The most distinctive residue of this site is a phenylalanine near the end of a target strand, a broad, greasy aromatic side chain on which several parts of the binder converge. It belongs to a WGR domain-containing protein from Spirochaetaceae; the sequence below may be one domain of it.

Target sequence: MMISLYARNKNGAARYVTITDRQGNLFGYKTLTVTTGSDFLATRERNFTYATEAEMQRALRGMIDRRLRKGYSVLYSFFAPGQYGELPERVAARQS

The binder is a minibinder of 63 residues, and this is the template from which the first variant is made.

Starting binder sequence: MNNNFKGWIFSKVTLFNEKGEELGTAYILAETEKEVRKIAMKIVENQFDVDKMTITPKFKRLN

This is the structural model for those sequences.
């Protein structure tokens, strides 16, 4: 999966958040990579590792929902079929 | 809806592997078809085993 979120802060500067689930951890761990940036700050990357798919998916929903509540818009999303339940449809509704 | 995106293109992109199996679906909001393709390539680079993609440009226009 990949999702990119966008908002403007109160001084008009853009803020970007991109979240990916990488299978690049060859030891079976589930990882979310969160990349943030703005017009005035360098890009920053953080990795969050989870023991299970269910824990990773729950964390992902929280990250997305929190930003949507703060007024972020979805610029793009990519989801594997059936992997994230209703999340893809919920995200798509916010895009259109 | 977000009014900052009036006139933007809402595109659907589906990715497939070499066996023709669907890997997933992307929905992309961008100003131009060129930007849609750039974002689609970012998604492809983040995926393994992509062989083909289909793009439906202007799947929906936001008003």
């Amino acid at each position: 999966m990949m999702i990119s979120l966008y908002a403007r802060n109160k001084n008009g500067a853009a803020r970007y958040v991109t979240i990916t689930d990488r299978q690049g951890n060859l030891f079976g761990y589930k990882t979310l990579t969160v990349t943030t940036g703005s017009d005035f700050l360098a890009t920053r990357e953080r990795n969050f590792t989870y023991a299970t798919e269910a824990e990773m998916q729950r964390a992902l929903r929280g990250m997305i929902d929190r930003r949507l509540r703060k007024g972020y818009s979805v610029l793009y999303s990519f989801f594997a079929p059936g992997q994230y339940g209703e999340l893809p449809e919920r995200v798509a509704a916010r895009q259109s | 809806m977000n009014n900052n995106f009036k006139g933007w293109i809402f595109s659907k992109v589906t990715l497939f592997n070499e066996k023709g199996e669907e890997l997933g679906t992307a929905y992309i909001l961008a100003e131009t078809e060129k930007e849609v393709r750039k974002i689609a390539m970012k998604i492809v680079e983040n995926q393994f085993d992509v062989d083909k993609m289909t793009i439906t440009p202007k799947f929906k226009r936001l008003n």

The phenylalanine is F78 of the target. In the starting model, L15, A26, I43 and Q47 of the binder all pack against it. The binder's second strand runs alongside the target strand that holds F78, with T25, Y27 and L29 pairing backbone to backbone with target F79, S77 and L75. The binder's helix covers target Y76, F78, M2 and T20, while its N-terminal loop reaches target Y6, S73 and L75. Every structure here is a computer model, and every effect on binding is a prediction scored from such models, not a measurement.

The first variant carries N4D and F5M, neighbors in the binder's N-terminal loop. In this binder, the pair is predicted to boost binding. N4 has no steady partner on the target, whereas D4 hydrogen-bonds to target Y6 and both packs against and forms a salt bridge with target R8. M5 keeps the contacts of F5, with target Y6, S73 and L75. The new salt bridge, a negative charge meeting a positive one, probably helps, though the two mutations are not separated here. Both enter the template.

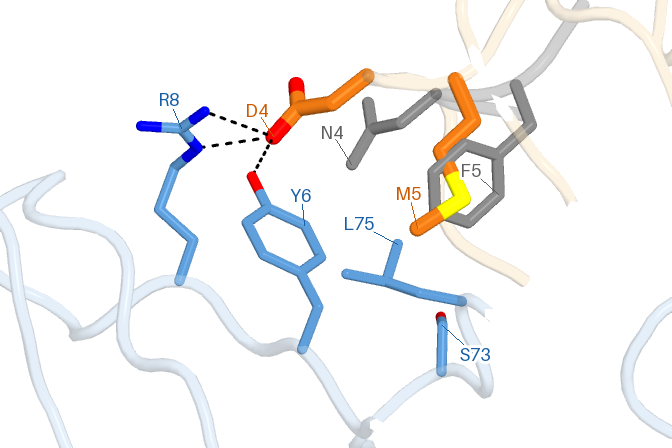
Close-up of N4D and F5M, with the old side chains in gray, the new ones in orange and target residues Y6, R8, S73 and L75 in blue. Throughout, dashed lines are the polar contacts of just the one model drawn; the description keeps to bonds found in a majority of the models.

The next variant combines T25Y, in the second strand, with I43M, in the helix. Once both are in the sequence, affinity is predicted to be far lower. In the template, T25 pairs through its backbone with target F79, and I43 packs against target F78. The variant yields no reliable model of the complex, so its contacts cannot be read, and the loss cannot be assigned to either mutation. The template stays as it is.

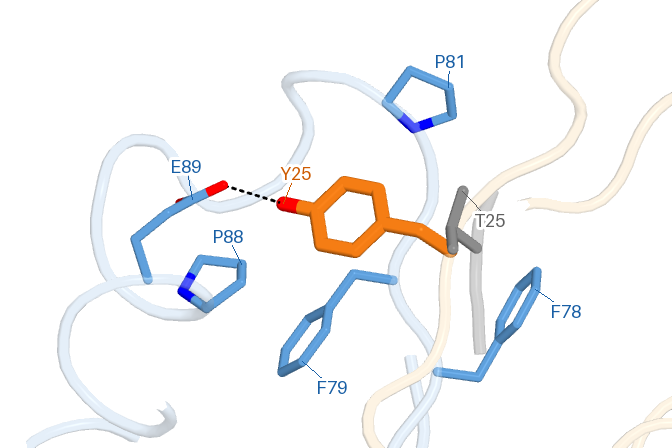
Close-up of T25Y, with target residues F78, F79, P81, P88 and E89.

I43W is tested alone, at the helix position that faces target F78. As a result of I43W, affinity toward the target is predicted to be lost, and by a large margin. W43 still packs against F78 and adds target M2, but its surroundings change: N46 lets go of M2, Q47 lets go of F78, and the backbone of Y27 no longer hydrogen-bonds to target Q95. New contacts from M1, F10 and Y27 to target Q95, A92 and P88 do not make up for this. A likely reason is size, with the bulky indole displacing its neighbors. The template is unchanged.

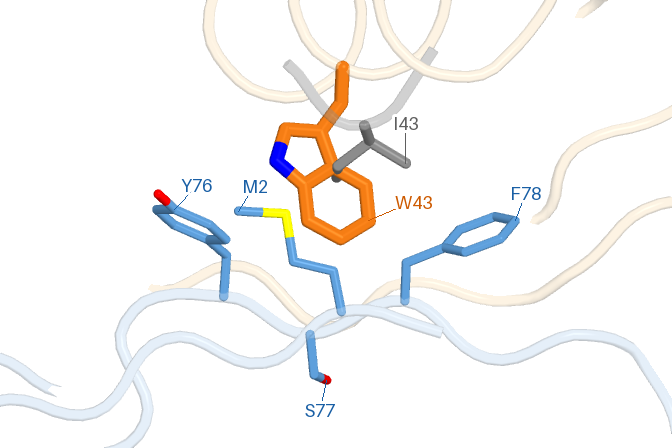
Close-up of I43W, with target residues M2, Y76, S77 and F78.

F10E and L23I come together, one in each of the binder's first two strands. In this binder, the combination is predicted to reduce binding greatly. F10 packs against target Q95, and E10 has no steady contact at all. L23 only grazes the target around F78 and P81, and I23 does much the same. Y27 also loses its packing on target A92. Swapping a large nonpolar side chain for a charged one plausibly costs the packing at position 10, but L23I may share the blame. Neither mutation is kept.

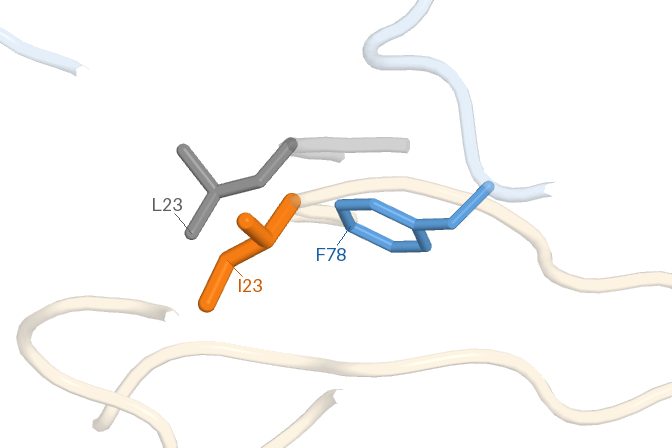
Close-up of L23I, with target residue F78.

The following variant pairs M5F, which restores the original loop residue, with I39T in the helix. Once both are in place, affinity is predicted to be about unchanged. F5 touches target Y6, S73 and L75 just as M5 does, and T39 still packs against target Y76 as I39 does. Since both side chains keep their partners, the level result is unsurprising, although two small opposing effects could also cancel. The template keeps M5 and I39.

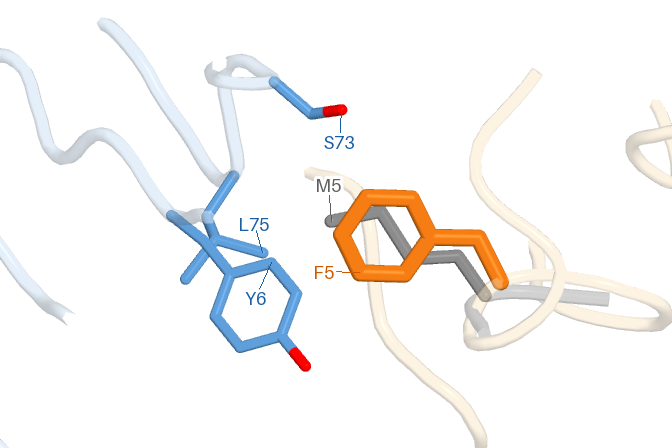
Close-up of M5F, with target residues Y6, S73 and L75.

G24N, in the second strand, is joined by L62Y, near the C-terminus. As a result of the two, affinity toward the target is predicted to be lost, again by a wide margin. G24 lies lightly against target F78, F79, A80 and P81, while L62 has no steady target contact. No dependable pose emerges for the variant. Adding a side chain where glycine has none may cause crowding beside the target, but L62Y cannot be ruled out as the cause. The template stands.

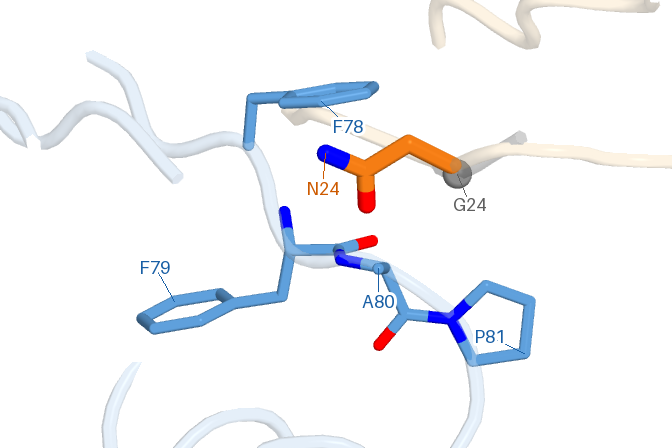
Close-up of G24N, the variant laid onto the earlier design's pose, with target residues F78, F79, A80 and P81.

T25V and I43R are tried together. In this binder, they are predicted to reduce binding severely. V25 preserves the backbone pairing with target F79. R43, however, leaves target F78 for Y76, and the whole pose shifts: I39 loses Y76, N46 loses M2, and the backbone of Y27 loses its hydrogen bond to Q95. A charged arginine is probably a poor substitute for a nonpolar side chain facing F78, though the variant does not isolate it from T25V. The template does not change.

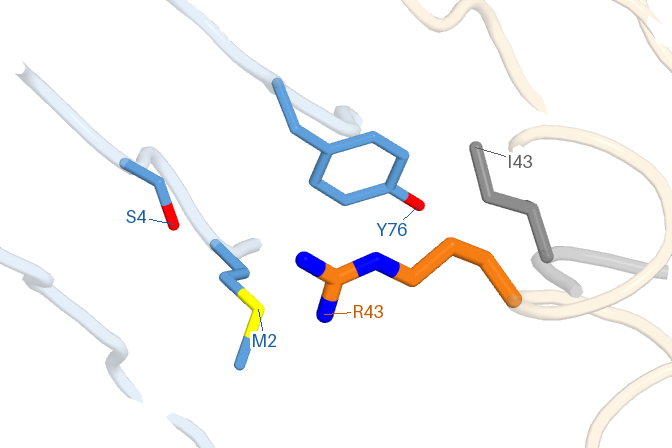
Close-up of I43R, the old binder laid onto the new pose, with target residues M2, S4 and Y76.

E22M lies in the loop just before the second strand. Once E22M is in the sequence, affinity is predicted to be about the same. Both E22 and M22 pack against target P81. The negative charge therefore seems to matter little here, as might be expected beside an uncharged proline. E22 remains in the template.

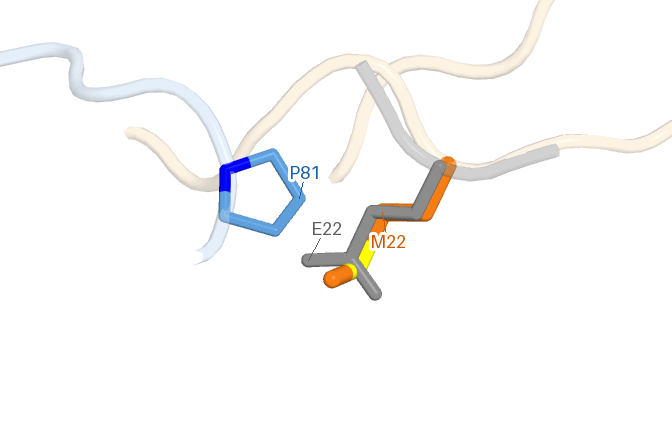
Close-up of E22M, with target residue P81.

F10L returns to the first strand, at the position facing target Q95. As a result of F10L, affinity toward the target is predicted to be gained. L10 packs against Q95, exactly as F10 does, so the listed contacts do not explain the improvement. What can be said is that the smaller side chain is still nonpolar and still reaches the same partner. L10 joins the template.

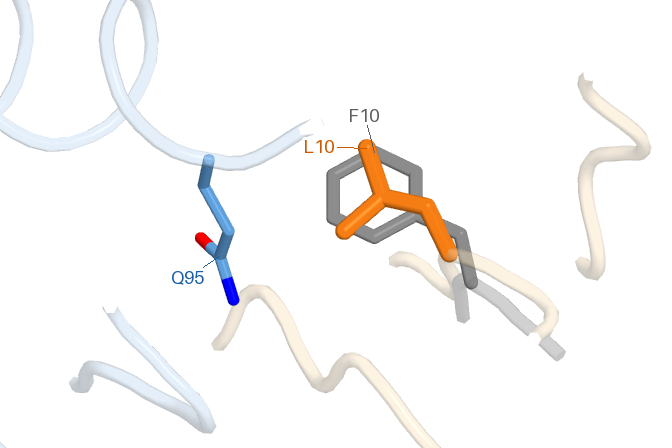
Close-up of F10L, with target residue Q95.

L23V shortens a side chain at the start of the second strand. In this binder, L23V is predicted to reduce binding. L23 and V23 both graze target F78, A80 and P81, and N2 even gains packing on target Y6. The contacts leave the loss unexplained; the smaller valine may simply fill the space less well. L23 stays.

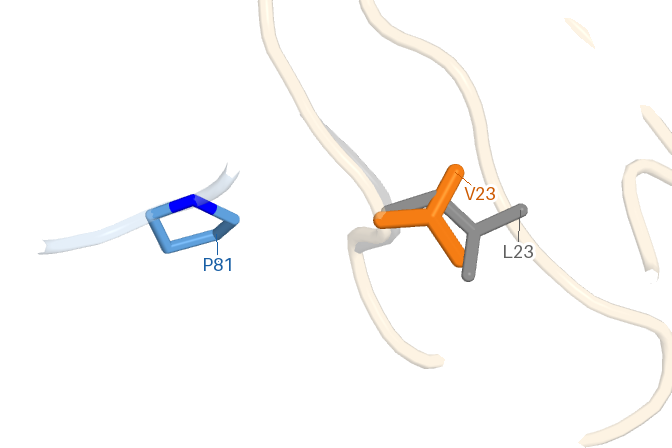
Close-up of L23V, with target residue P81.

D4E, in the N-terminal loop, is combined with A26V, in the second strand. Once both are present, affinity is predicted to be far lower. D4 holds target R8 by a salt bridge and Y6 by a hydrogen bond, and A26 packs against target F78. The variant gives no trustworthy pose. E4 keeps the negative charge but is longer, and V26 is bulkier than alanine, so a problem of size is possible at either position. The template keeps D4 and A26.

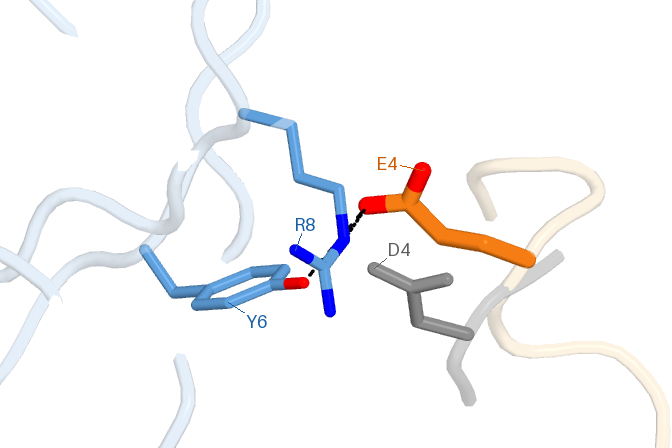
Close-up of D4E, with target residues Y6 and R8.

D4Q comes with I28L, farther along the second strand. As a result of these mutations, affinity toward the target is predicted to be lost, and heavily. I28 packs against target Y76 in the template. Once more the modelled complex is too uncertain to read. Q4 has no charge with which to form the salt bridge to R8, a plausible part of the loss, but the contribution of I28L is unknown. The template is retained.

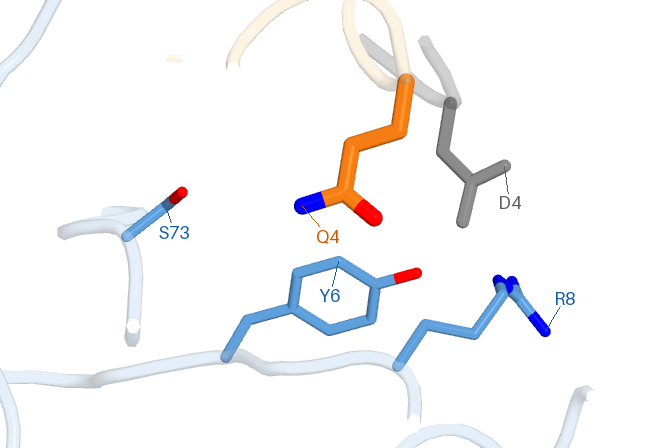
Close-up of D4Q, the variant laid onto the earlier design's pose, with target residues Y6, R8 and S73.

T14I, in the first strand, is paired with K42F, in the helix. In this binder, the two are predicted to boost binding. Position 14 has no steady target contact before or after. K42 only skims target M2 and Y76, whereas F42 packs firmly against M2. Nearby, the side chain of Q47 gains packing on target M1 and a hydrogen bond to its backbone, and F48 now packs against F78; the backbone hydrogen bond from Y27 to Q95 disappears. Replacing a charged lysine with a nonpolar aromatic beside methionine probably helps, but T14I may contribute too. Both mutations enter the template.

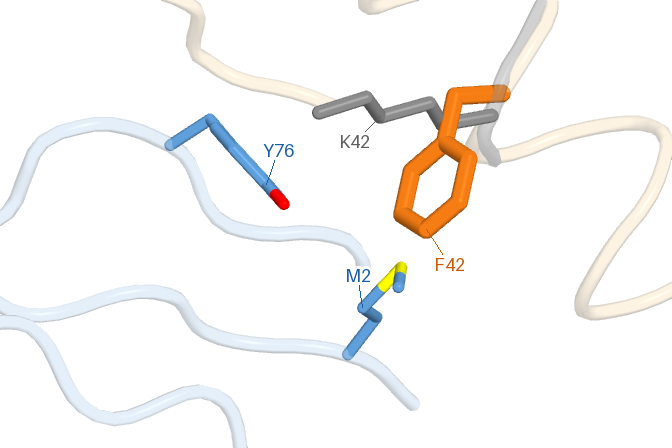
Close-up of K42F, with target residues M2 and Y76.

N46S sits one helical turn beyond F42. Once N46S is in the sequence, affinity is predicted to be about unchanged. N46 packs against target M2 and hydrogen-bonds to target T20, while S46 only brushes M2. The smaller side chain gives up both interactions at no visible cost, which suggests that neither is critical. N46 is kept.

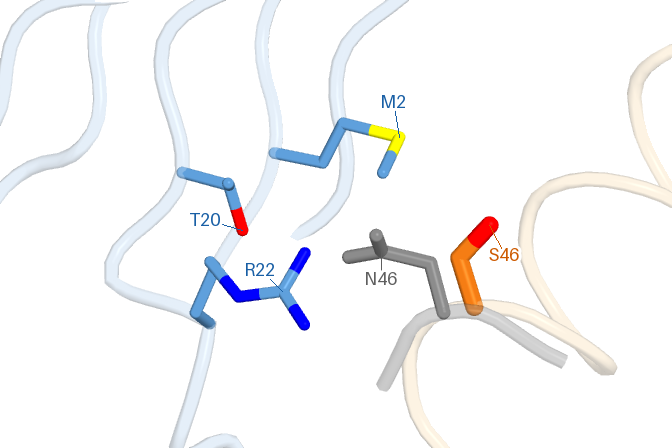
Close-up of N46S, with target residues M2, T20 and R22.

I39T appears again, this time alone. As a result of I39T, affinity toward the target is predicted to be neither gained nor lost to any clear degree. Both I39 and T39 pack against target Y76, so a smaller, more polar side chain seems to serve here. The template keeps I39.

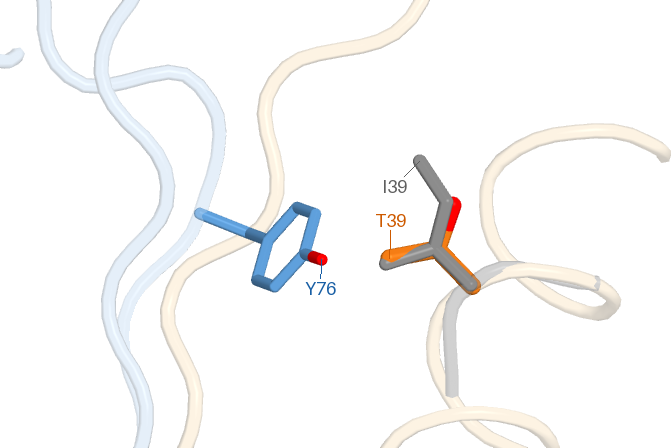
Close-up of I39T, with target residue Y76.

T25V and A26P alter adjacent residues of the second strand. In this binder, they are predicted to reduce binding drastically. T25 pairs with target F79, and A26 packs against F78. No confident model forms for the variant. Proline fits poorly within a paired strand, so A26P is a reasonable suspect, but the two mutations are not tested apart. Neither is adopted.

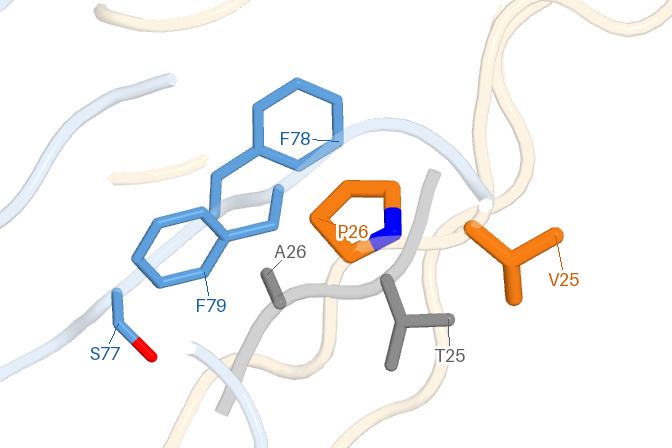
Close-up of T25V and A26P, the variant laid onto the earlier design's pose, with target residues S77, F78 and F79.

I55V lies in a loop away from the target. Once I55V is made, affinity is predicted to be about the same. Neither I55 nor V55 has a steady target contact. E22 loses its packing on target P81, apparently without consequence. I55 remains.

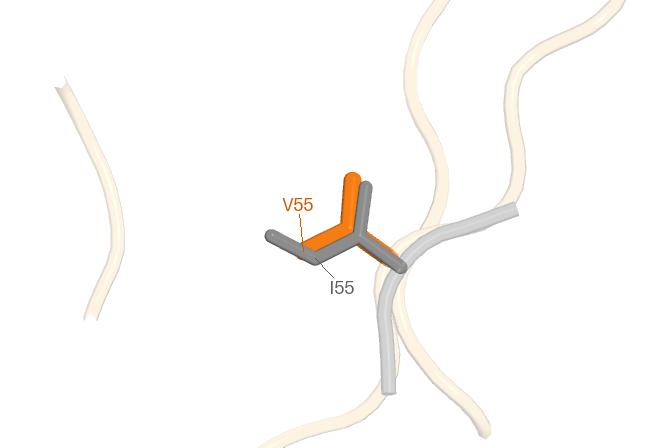
Close-up of I55V, where no target residue is close enough to be drawn.

Y27H, in the second strand, is combined with I55V. As a result of the pair, affinity toward the target is predicted to be neither clearly gained nor lost. H27 keeps the backbone pairing with target S77 and the packing on target A92. Because I55V alone also leaves the prediction level, histidine appears to be tolerated at position 27. The template keeps Y27 and I55.

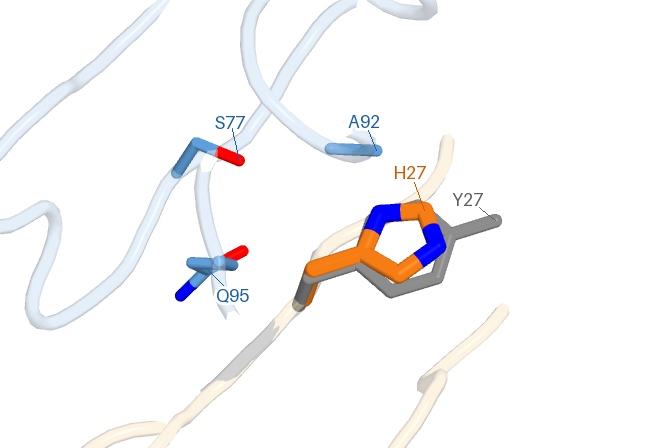
Close-up of Y27H, with target residues S77, A92 and Q95.

F48M lies just past the helix. In this binder, F48M is predicted to reduce binding. F48 packs against target F78, and M48 finds no steady partner. Q47 also loses both its hydrogen bond to the backbone of M1 and its packing there, and Y27 loses A92. W8 gains packing on target L75, and the backbone of Y27 regains its hydrogen bond to Q95, but these do not compensate. Losing an aromatic partner for F78 is the likeliest reason. F48 stays.

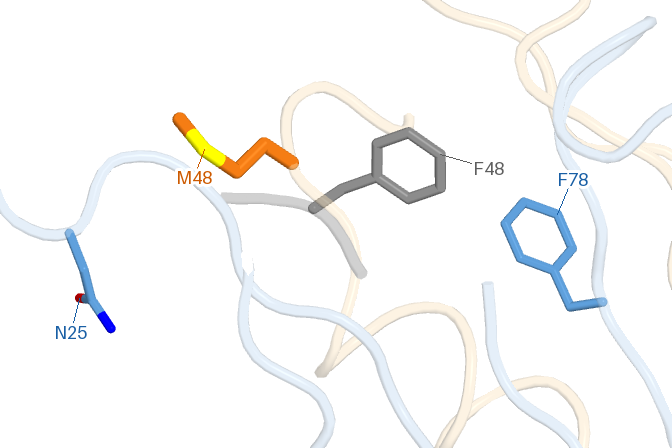
Close-up of F48M, with target residues N25 and F78.

The best design overall is therefore the template that carries N4D, F5M, F10L, T14I and K42F. Its predicted affinity is far higher than that of the starting binder, and its modelled interface is confident.

Final binder sequence: MNNDMKGWILSKVILFNEKGEELGTAYILAETEKEVRKIAMFIVENQFDVDKMTITPKFKRLN

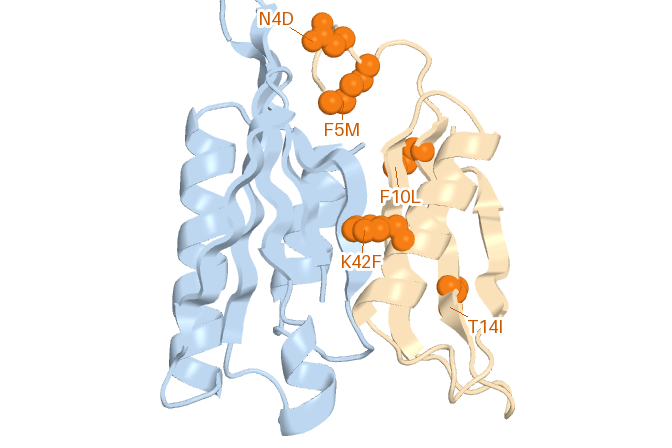
The whole final complex, with the target in pale blue, the binder in pale orange and the side chains that differ from the start as orange spheres.

What this target wants, according to the predictions, is a nonpolar surface over F78 and Y76, a strand paired beside them, and a negative charge for R8. Position 43 carries much of the first demand. Isoleucine is favored there; tryptophan alone is strongly disfavored, and methionine and arginine appear only in poor combinations. Position 48 favors an aromatic side chain against F78, with methionine weaker. At position 42, phenylalanine against M2 looks better than lysine, with the reservation that T14I arrives alongside it.

In the loop, aspartate at position 4 suits R8 and Y6. Position 5 accepts either methionine or phenylalanine, which makes N4D the likelier source of the early gain, though not a proven one. Glutamate and glutamine at position 4 fare badly, but only beside other mutations. Position 10 favors leucine over phenylalanine against Q95, and glutamate there is a risk. Position 23 favors leucine over valine, even though its contact is slight.

The second strand calls for caution. Its backbone pairing with L75, S77 and F79 runs through the whole interface, and changes at 24, 25, 26 and 28 appear only in combinations that fail badly, so the predictions favor leaving these residues alone without showing which matters most. Position 27 seems more forgiving, since histidine keeps the pairing. Positions 22, 39, 46 and 55 also tolerate the substitutions tried, and offer room for changes made for other reasons. Above all, the predictions favor avoiding excess bulk at position 43 and keeping charge away from the greasy surface around F78.